# Tuning a nanobody against the acetyltransferase YwnH

The nanobody in this tutorial covers a patch of YwnH, a putative phosphinothricin acetyltransferase from Neisseriaceae, where a loop runs into a helix beside several strands. This surface mixes acidic and polar side chains with hydrophobic ones. All structures and binding effects here are computed, and would need experiments to confirm them.

Target sequence: MILSLATREELPEIVSIYNSTVASRQVTADLQPVTVAQREAWFQAHQRKNRPLYVLKDVSGCVIAWSSFSDYYPRAAYDRTAEISIYVHEQQRGKGLGRLVLTQMLERAPQLGIHKITAVIFAHNQPSLSLFEQFGFEQWGFLPQVCEWDNVLADIIILGKTV

Starting nanobody: QVQLVESGGALVQPGGSLRLSCAASGFTLKNYYTRWYRQAPGKEREWVAGMVKNGAYISYEDSVKGRFTISRDDARNTVYLQMNSLKPEDTAVYYCNVLGPGSYWGQGTQVTVSS

The two are predicted to dock like this:
């Protein structure tokens, strides 16, 4: 299976996969599901050559995972540093798709002019931390208690890799 | 200084059980994320289990789910790994690790599962 560039027709499936992670409080700092309309500007921002949005599809054409390179910070000096996101359909977990996606993202990063990749992960998201650590990502930052919901204070780990 | 000391590794027959301990000094374990890793001969170190600071979330690598249990005794400042239904493929050096502003490791304890 090979990553392909996302089309607008696939955006609802991308949003659905993203929203499936919101309630768990394990993956995203968004506290409410997002709408497709709310993600339109985000979709357009990934039409840039060096900030792609990819999907992985099954044989039926259903989106089973997606991944993106986004701006780490929107200033010119950071142009060669991108933040990676990987999302796997909840029914597709445990099948090695996260490893497959991350492999292909790392292979493509140099061709996109990306020199540094960051991954911003809740410290309590142990499976995600483990996945990235297996690919040589290292802890570049620890942000204590920067996220808060329902009297919970959550820490953020910034993992990084040079490519 | 942070110090982590694993113990409890042994030679055991397939189907057996072991309880590993990781005693912490120099900090309070409940204020840190705790993880167990293992490294088999000739293989890379792999994550096995993790527990968040307040114990609210616990997660396991798929091959050990239902057989291994991570727990913590705050009064003893010690994290445990209960390993049941042990298989030869569980043979490894087991390491505990804490996560916070840095990442710290113990020295490891050997678990060998063989007839």
């Amino acid at each position: 299976m090979i990553l392909s560039l996302a089309t607008r027709e696939e955006l609802p499936e991308i949003v659905s996969i993203y929203n499936s992670t919101v309630a768990s409080r394990q993956v995203t700092a968004d506290l409410q599901p997002v709408t497709v309309a709310q993600r339109e500007a985000w979709f357009q921002a990934h039409q840039r050559k060096n900030r792609p949005l990819y999907v992985l599809k099954d044989v039926s054409g259903c989106v089973i995972a997606w991944s993106s390179f986004s701006d780490y910070y929107p200033r010119a000096a950071y142009d060669r540093t991108a933040e990676i996101s990987i999302y796997v359909h909840e029914q597709q977990r445990g099948k090695g798709l996260g490893r497959l996606v991350l492999t292909q993202m790392l292979e493509r990063a140099p061709q996109l002019g990306i020199h540094k990749i960051t991954a911003v992960i809740f410290a309590h998201n142990q499976p995600s931390l483990s996945l990235f650590e297996q690919f040589g990502f290292e802890q570049w930052g620890f942000l204590p208690q920067v996220c808060e919901w329902d009297n919970v204070l959550a820490d953020i780990i910034i993992l990084g890799k040079t490519v | 200084q942070v110090q982590l000391v694993e113990s409890g590794g042994a030679l055991v027959q397939p189907g057996g059980s072991l309880r590993l301990s990781c005693a912490a000094s120099g900090f309070t374990l409940k204020n840190y994320y705790t993880r167990w890793y293992r490294q088999a001969p000739g293989k890379e170190r792999e994550w096995v289990a993790g527990m968040v600071k307040n114990g609210a979330y616990i997660s396991y690598e798929d091959s050990v789910k239902g057989r291994f249990t991570i727990s913590r005794d705050d009064a003893r400042n010690t994290v445990y790994l209960q390993m049941n239904s042990l298989k030869p493929e569980d043979t490894a050096v087991y390491y505990c690790n804490v996560l916070g502003p840095g990442s710290y490791w113990g020295q490891g304890t050997q678990v060998t599962v063989s007839s």

Residues are numbered sequentially along each chain, not by an antibody scheme. In the starting model, the binder's CDR1 sets Y33 against target A123, H124 and D155, while binder R35 forms a salt bridge with E133 on the target helix. Framework residues Y37 and W47 also meet that helix. In CDR2, V52 touches target H124 and K53 pairs with target D155. In CDR3, L99, G100 and P101 reach the target's strands at I157, Q139 and F142, respectively.

Each trial mutates the binder and compares it with the parent, the best design so far.

## 1. Y33F and L99S

In our computational screen, Y33F with L99S is predicted to weaken binding greatly. Phenylalanine lacks the hydroxyl that lets binder Y33 hydrogen-bond to target D155, and serine offers little of the greasy surface that L99 lays against target I157. Either loss could matter, but the variant has no reliable pose to inspect. The parent stays.

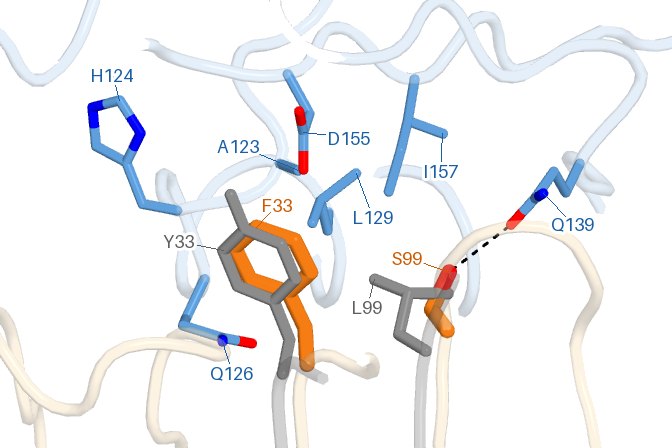
Y33F and L99S near target A123, H124, D155 and I157, with old side chains in gray, new ones in orange and target residues in blue. These views use one predicted model apiece and draw its polar contacts as dashes; the text counts only contacts that most of the models share.

## 2. Y33M and S59G

If you make Y33M and S59G, predicted binding goes down. Methionine has neither the flat ring of Y33 nor its hydrogen-bond donor for target D155. Binder S59, in CDR2, only grazes target Q126 and P127, although glycine there could loosen the backbone. The new contacts are uncertain, and neither mutation is kept.

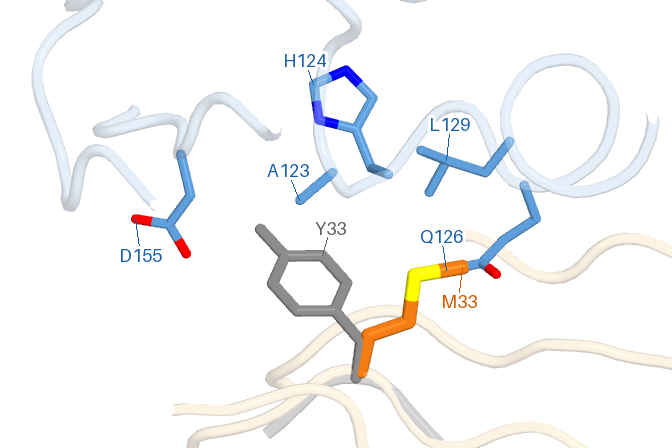
Y33M, overlaid on the parent's pose, near target A123, H124 and D155.

## 3. Y33N, V52W and P101M

In the Y33N, V52W and P101M variant, modeled recognition of the target is far poorer than in the parent. Asparagine may be too short to replace Y33, tryptophan may crowd target H124, and methionine gives up proline's rigidity beside target F142. With no dependable model of the complex, these remain guesses. The variant is dropped.

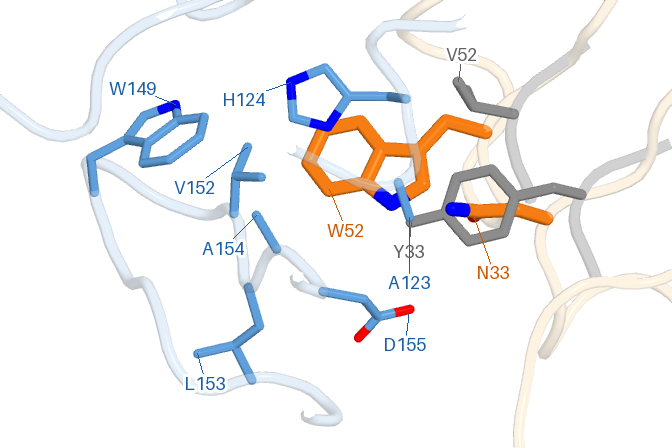
Y33N and V52W near target A123, H124, W149 and D155.

## 4. K53T and P101E

With K53T and P101E introduced, computed affinity falls. Threonine cannot reproduce the salt bridge from binder K53 to target D155, and glutamate brings a charge to a position that faces hydrophobic target F142. Both are plausible costs, though the variant's placement is unresolved. The parent is retained.

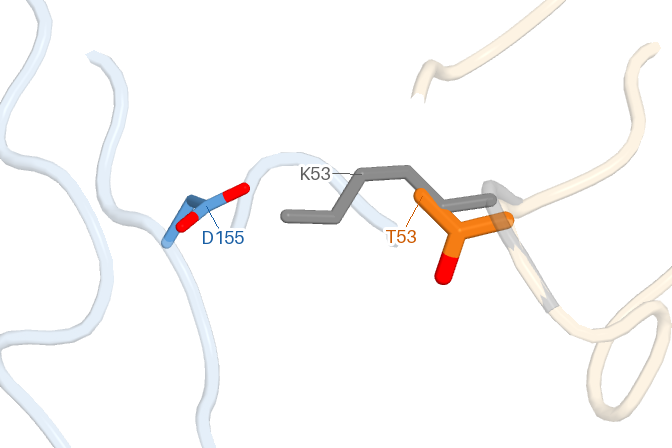
K53T, overlaid on the parent's pose, beside target D155.

## 5. K53H, G100S and P101L

Modeling suggests that, upon K53H, G100S and P101L, the binder loses much of its affinity. Mostly neutral histidine is a poor substitute for lysine opposite target D155. Binder G100 hydrogen-bonds to target Q139 through its backbone, and replacing both it and the adjacent proline may reshape CDR3. No trustworthy pose emerges to test this, and the parent stands.

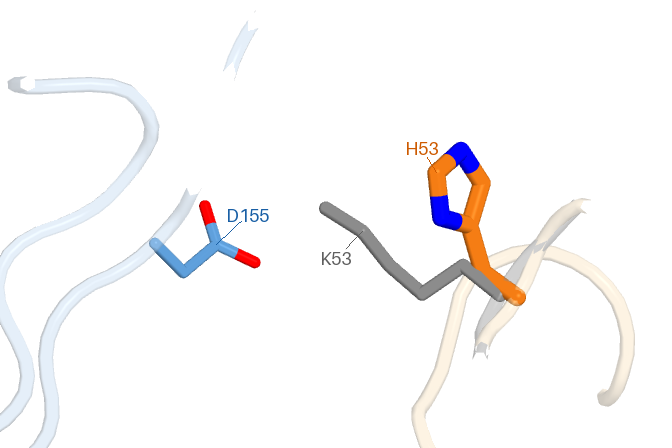
K53H, overlaid on the parent's pose, beside target D155.

## 6. L99Y and P101A

The predicted binding call for L99Y with P101A is a gain. Where L99 rests only on target I157, Y99 also lies against target A123 and L129, and hydrogen-bonds to Q126 and the backbone of A123. Tyrosine seems suited to this spot because its ring covers hydrophobic surface while its hydroxyl finds polar partners.

Binder A101 keeps the contact with target F142, and target Q126 gains hydrogen bonds to binder S59 and the M51 backbone. The contacts point toward Y99, but this trial cannot divide the credit. Both mutations enter the new parent.

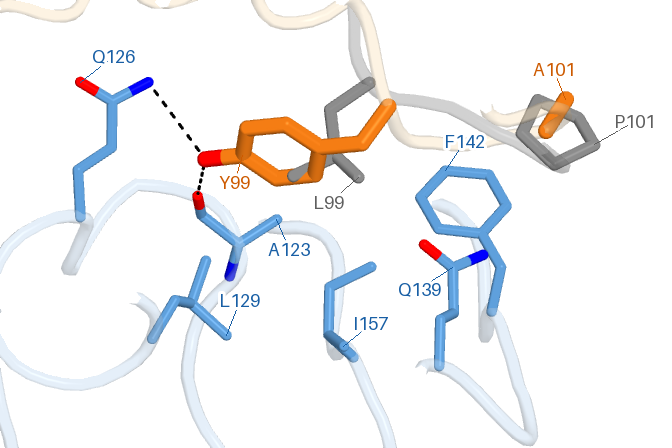
L99Y and P101A among target A123, Q126, L129, F142 and I157.

## 7. A101R

In our screen, A101R is predicted to leave binding about the same. Arginine leans on target F142, as alanine and proline do, and picks up no new partner. This contact appears to accept quite different side chains. The parent keeps A101.

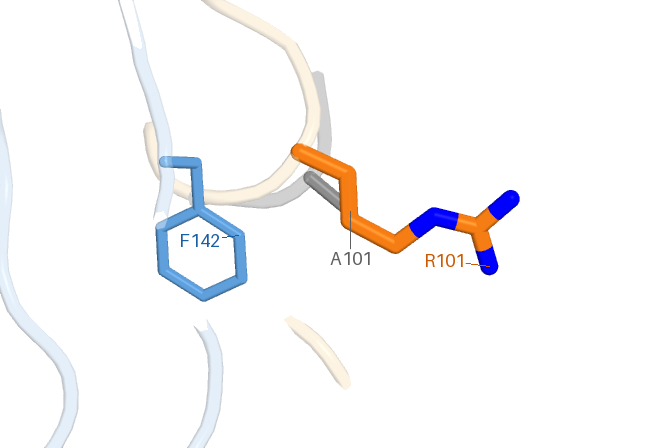
A101R beside target F142.

## 8. G50K, Y99W and G100T

If you make G50K, Y99W and G100T, expected binding drops sharply. In the parent, the backbones of G50 in CDR2 and G100 in CDR3 hydrogen-bond to target Q126 and Q139, respectively, and added side chains may obstruct such close approaches. Tryptophan is also bulkier than Y99 and lacks its hydroxyl. The variant cannot be placed with confidence and is discarded.

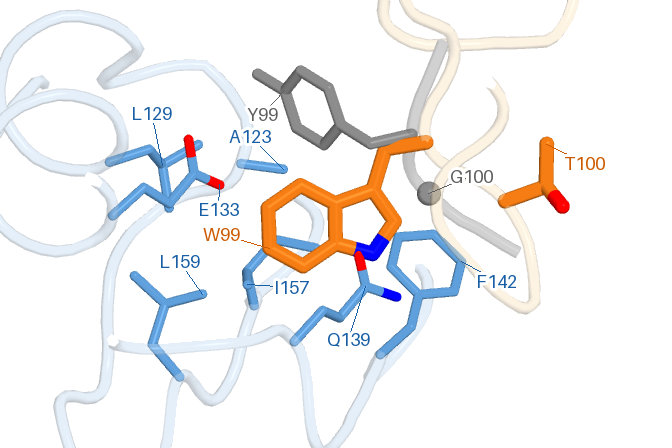
Y99W and G100T, overlaid on the parent's pose, near target A123, L129, Q139 and I157.

## 9. Y33T and A101W

In the Y33T and A101W variant, predicted recognition is much poorer than in the parent. Threonine has a hydroxyl, but probably cannot reach target D155 while covering A123 and H124 as tyrosine does. Tryptophan may also be too large beside target F142. No clear binding geometry distinguishes these explanations, and the parent stays.

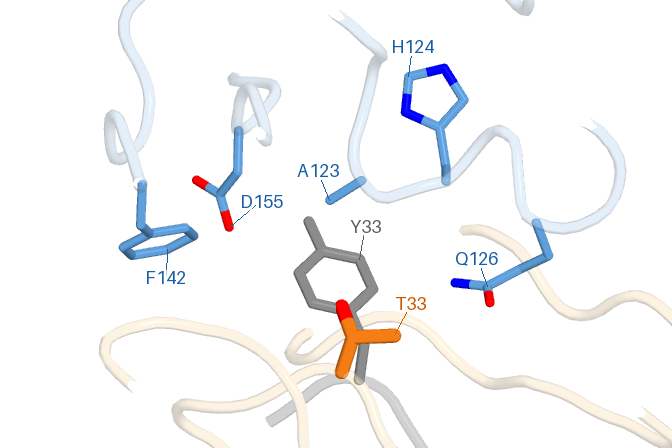
Y33T near target A123, H124 and D155.

## 10. Y33K, R35T and G100L

With Y33K, R35T and G100L introduced, modeled affinity falls steeply. Lysine could in principle pair with target D155, but it sacrifices the ring at binder position 33. Threonine removes the charge that pairs with target E133, and leucine adds bulk where the binder backbone meets target Q139. The pose is uncertain and the blame cannot be apportioned. None is kept.

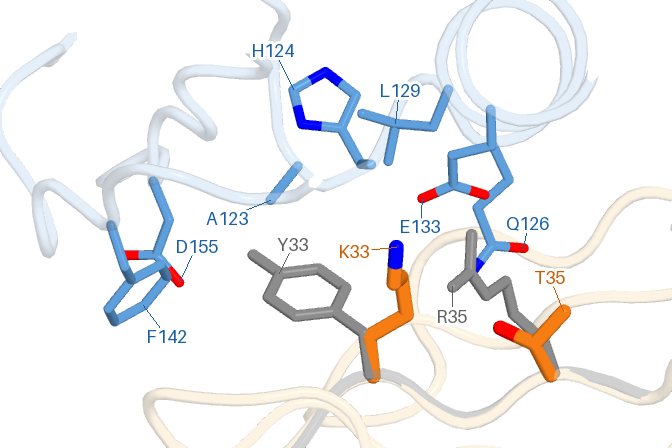
Y33K and R35T, overlaid on the parent's pose, near target H124, Q126, E133 and D155.

## 11. Y33H, V52L and Y57T

Modeling suggests that, upon Y33H, V52L and Y57T, the binder roughly retains its affinity. H33 still touches target A123 and hydrogen-bonds to D155, while the longer L52 covers both target A123 and H124. In CDR2, T57 gives up tyrosine's contact with target loop residue Q26 and only brushes H124.

Binder W47 also leaves target P127, and binder M51 and S59 lose their bonds to target Q126. A polar ring at position 33, perhaps helped by L52, may preserve enough to absorb these losses. The parent is unchanged.

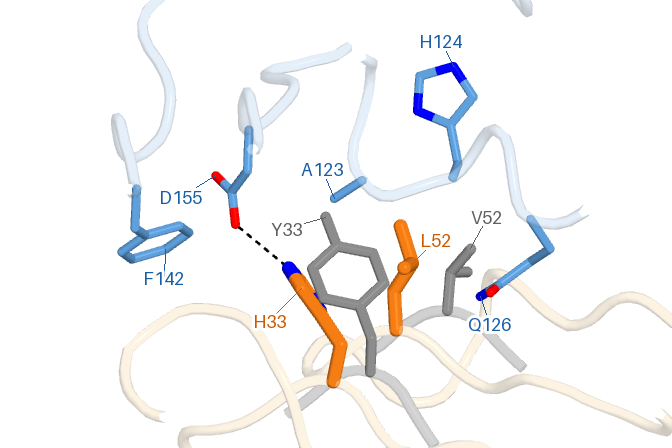
Y33H and V52L near target A123, H124 and D155.

## 12. G50D, Y57A and G100E

The computed binding call for G50D, Y57A and G100E is a large loss. Acidic side chains replace the glycines whose backbones meet target Q126 and Q139, possibly causing crowding or repulsion on a surface that already carries acids. Alanine also removes the ring that rests on target Q26. The model settles on no convincing arrangement, and the variant is set aside.

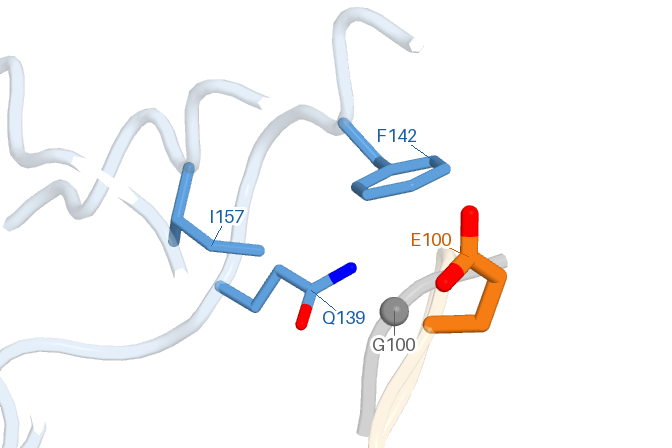
G100E, overlaid on the parent's pose, near target Q139, F142 and I157.

## 13. V52N

In our computational screen, V52N is predicted to strengthen binding. Its own contacts do not explain why, since asparagine only skims target H124, against which valine sits snugly. Elsewhere, binder Y57 now meets H124, and binder W47 and the T34 backbone gain hydrogen bonds to target Q126, while S59 loses its bond there. The benefit may come from letting neighbors settle differently. N52 joins the parent.

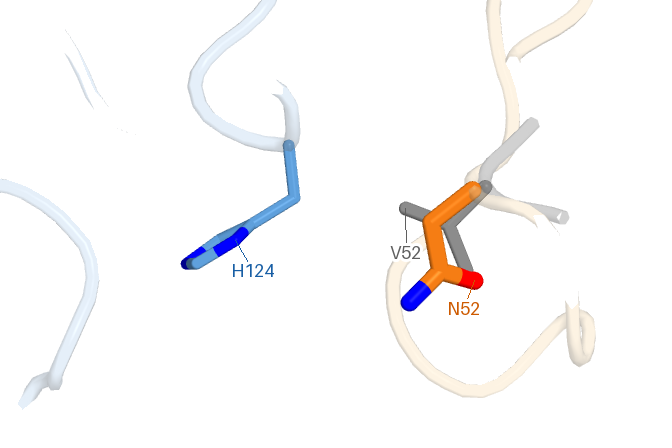
V52N beside target H124.

## 14. I58T

If you make I58T, predicted binding declines. Neither side chain at this CDR2 position holds a lasting contact with the target, yet the flanking Y57 and S59 lose their contacts with target H124 and P127, respectively. Isoleucine may brace this stretch of the binder better than the smaller, more polar threonine. I58 stays.

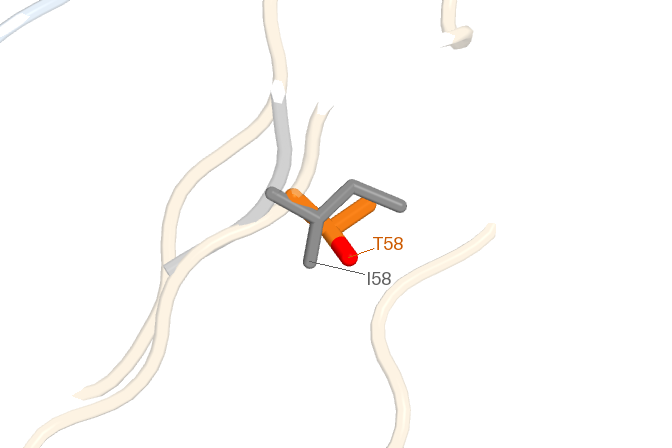
I58T, with no target residue near enough to be drawn.

## 15. R35I, Y57F and Y99A

In the R35I, Y57F and Y99A variant, computed recognition is far below the parent's. Isoleucine cannot form a salt bridge with target E133, and alanine lacks the ring and hydroxyl with which Y99 engages target A123, Q126, L129 and I157. Y57F looks milder because it keeps a ring for target Q26 and H124, but there is no reliable pose to check. The parent is retained.

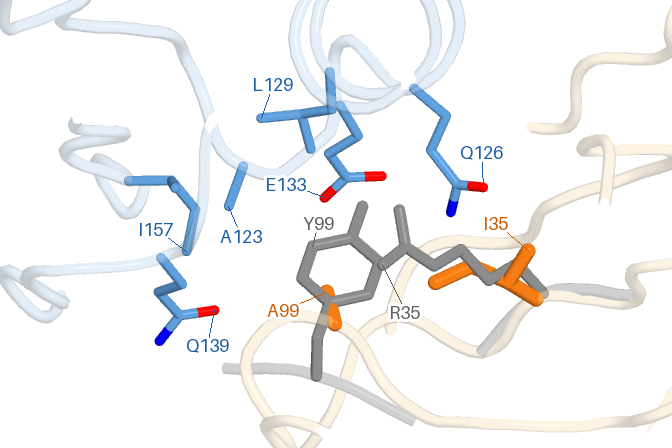
Y99A and R35I, overlaid on the parent's pose, near target A123, Q126, L129, E133 and I157.

## 16. Y99L

With Y99L introduced, predicted affinity falls a long way. This reversion isolates position 99. Leucine keeps the contact with target I157 but loses those with A123, Q126 and L129. Binder T34, W47 and M51 also lose their hydrogen bonds to target Q126, suggesting that tyrosine organizes a network beyond its own contacts. The parent keeps Y99.

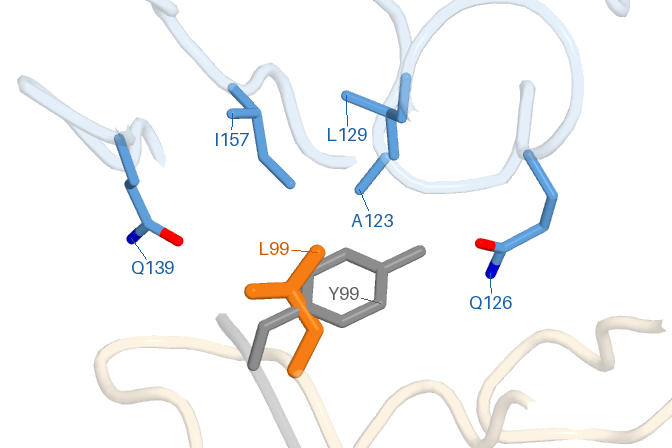
Y99L among target A123, Q126, L129 and I157.

## 17. A56S and Y99L

Modeling suggests that, upon A56S and Y99L, the binder loses affinity. Leucine again touches only target I157, and the same bonds to target Q126 disappear. The loss is less severe than with Y99L alone, which the contacts do not explain: neither alanine nor serine at CDR2 position 56 steadily engages the target. Neither mutation is adopted.

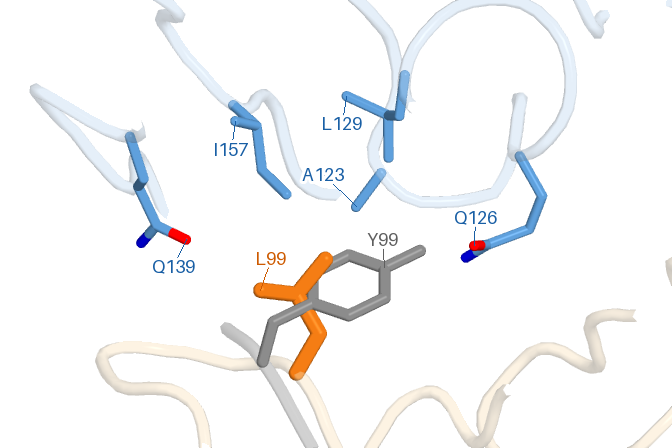
Y99L near target A123, Q126, L129 and I157.

## 18. K30S, N31D and A101R

The predicted binding call for K30S, N31D and A101R is a gain. CDR1 positions 30 and 31 make no persistent target contact before or after, and R101 rests on target F142 as alanine does, so the contacts offer no explanation. A101R alone is about neutral in the earlier parent of trial 7. That hints at an effect of CDR1 charge or shape, or of the combination, but no mutation is isolated here. All three are carried forward.

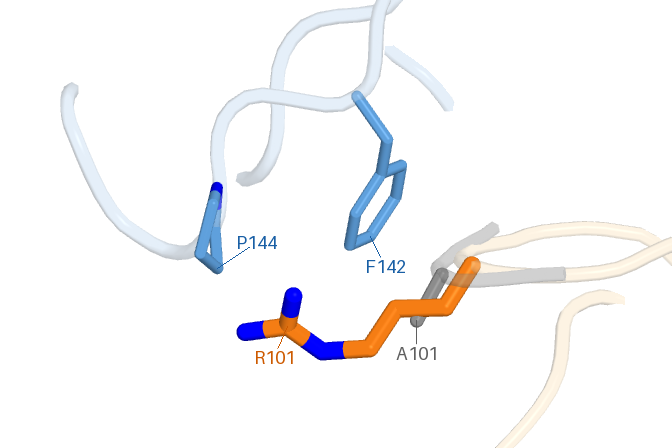
A101R near target F142 and P144.

## The resulting design

The best design comes from trial 18 and carries K30S, N31D, V52N, L99Y and P101R relative to the start. It is predicted to bind far better than the starting nanobody, with a confidently modeled interface.

Final sequence: QVQLVESGGALVQPGGSLRLSCAASGFTLSDYYTRWYRQAPGKEREWVAGMNKNGAYISYEDSVKGRFTISRDDARNTVYLQMNSLKPEDTAVYYCNVYGRGSYWGQGTQVTVSS

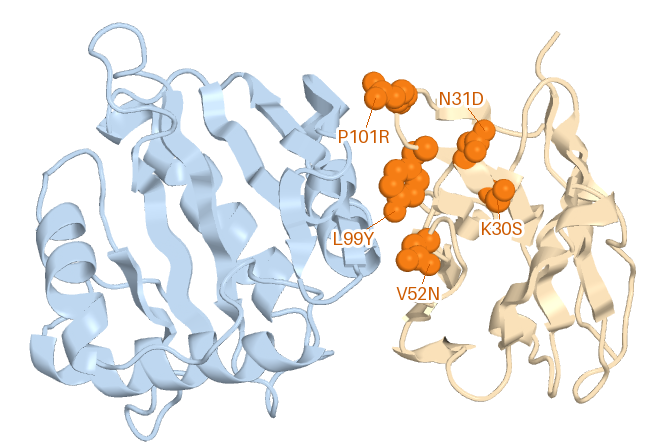
The whole final complex, with the target in pale blue, the binder in pale orange and side chains that differ from the start as orange spheres.

## What this target wants from a binder

The predictions most clearly favor tyrosine at binder position 99, where it covers target L129 and I157 and hydrogen-bonds to Q126 and the A123 backbone. Target Q126 acts as a hub, also bonding to binder W47 and the backbones of T34 and M51.

At binder position 33, they favor a ring that can hydrogen-bond to target D155: tyrosine, or histidine in the one combination tried. They also favor keeping positive charges at binder 35 and 53, opposite target E133 and D155, and glycines at 50 and 100, although that evidence comes from combined mutations. Binder Y37 adds a hydrogen bond to target E133, and the ring of Y57 covers target Q26 and H124.

Around this core, the models prefer asparagine to valine at binder 52 and isoleucine to threonine at 58, probably for indirect reasons. Position 101 can meet target F142 with proline, alanine or arginine, and S30 and D31 are supported only as a set with R101. The predictions argue against giving up the polar rings at 33 and 99, removing the salt bridges, or adding side chains where glycine brings the binder's backbone up to the target.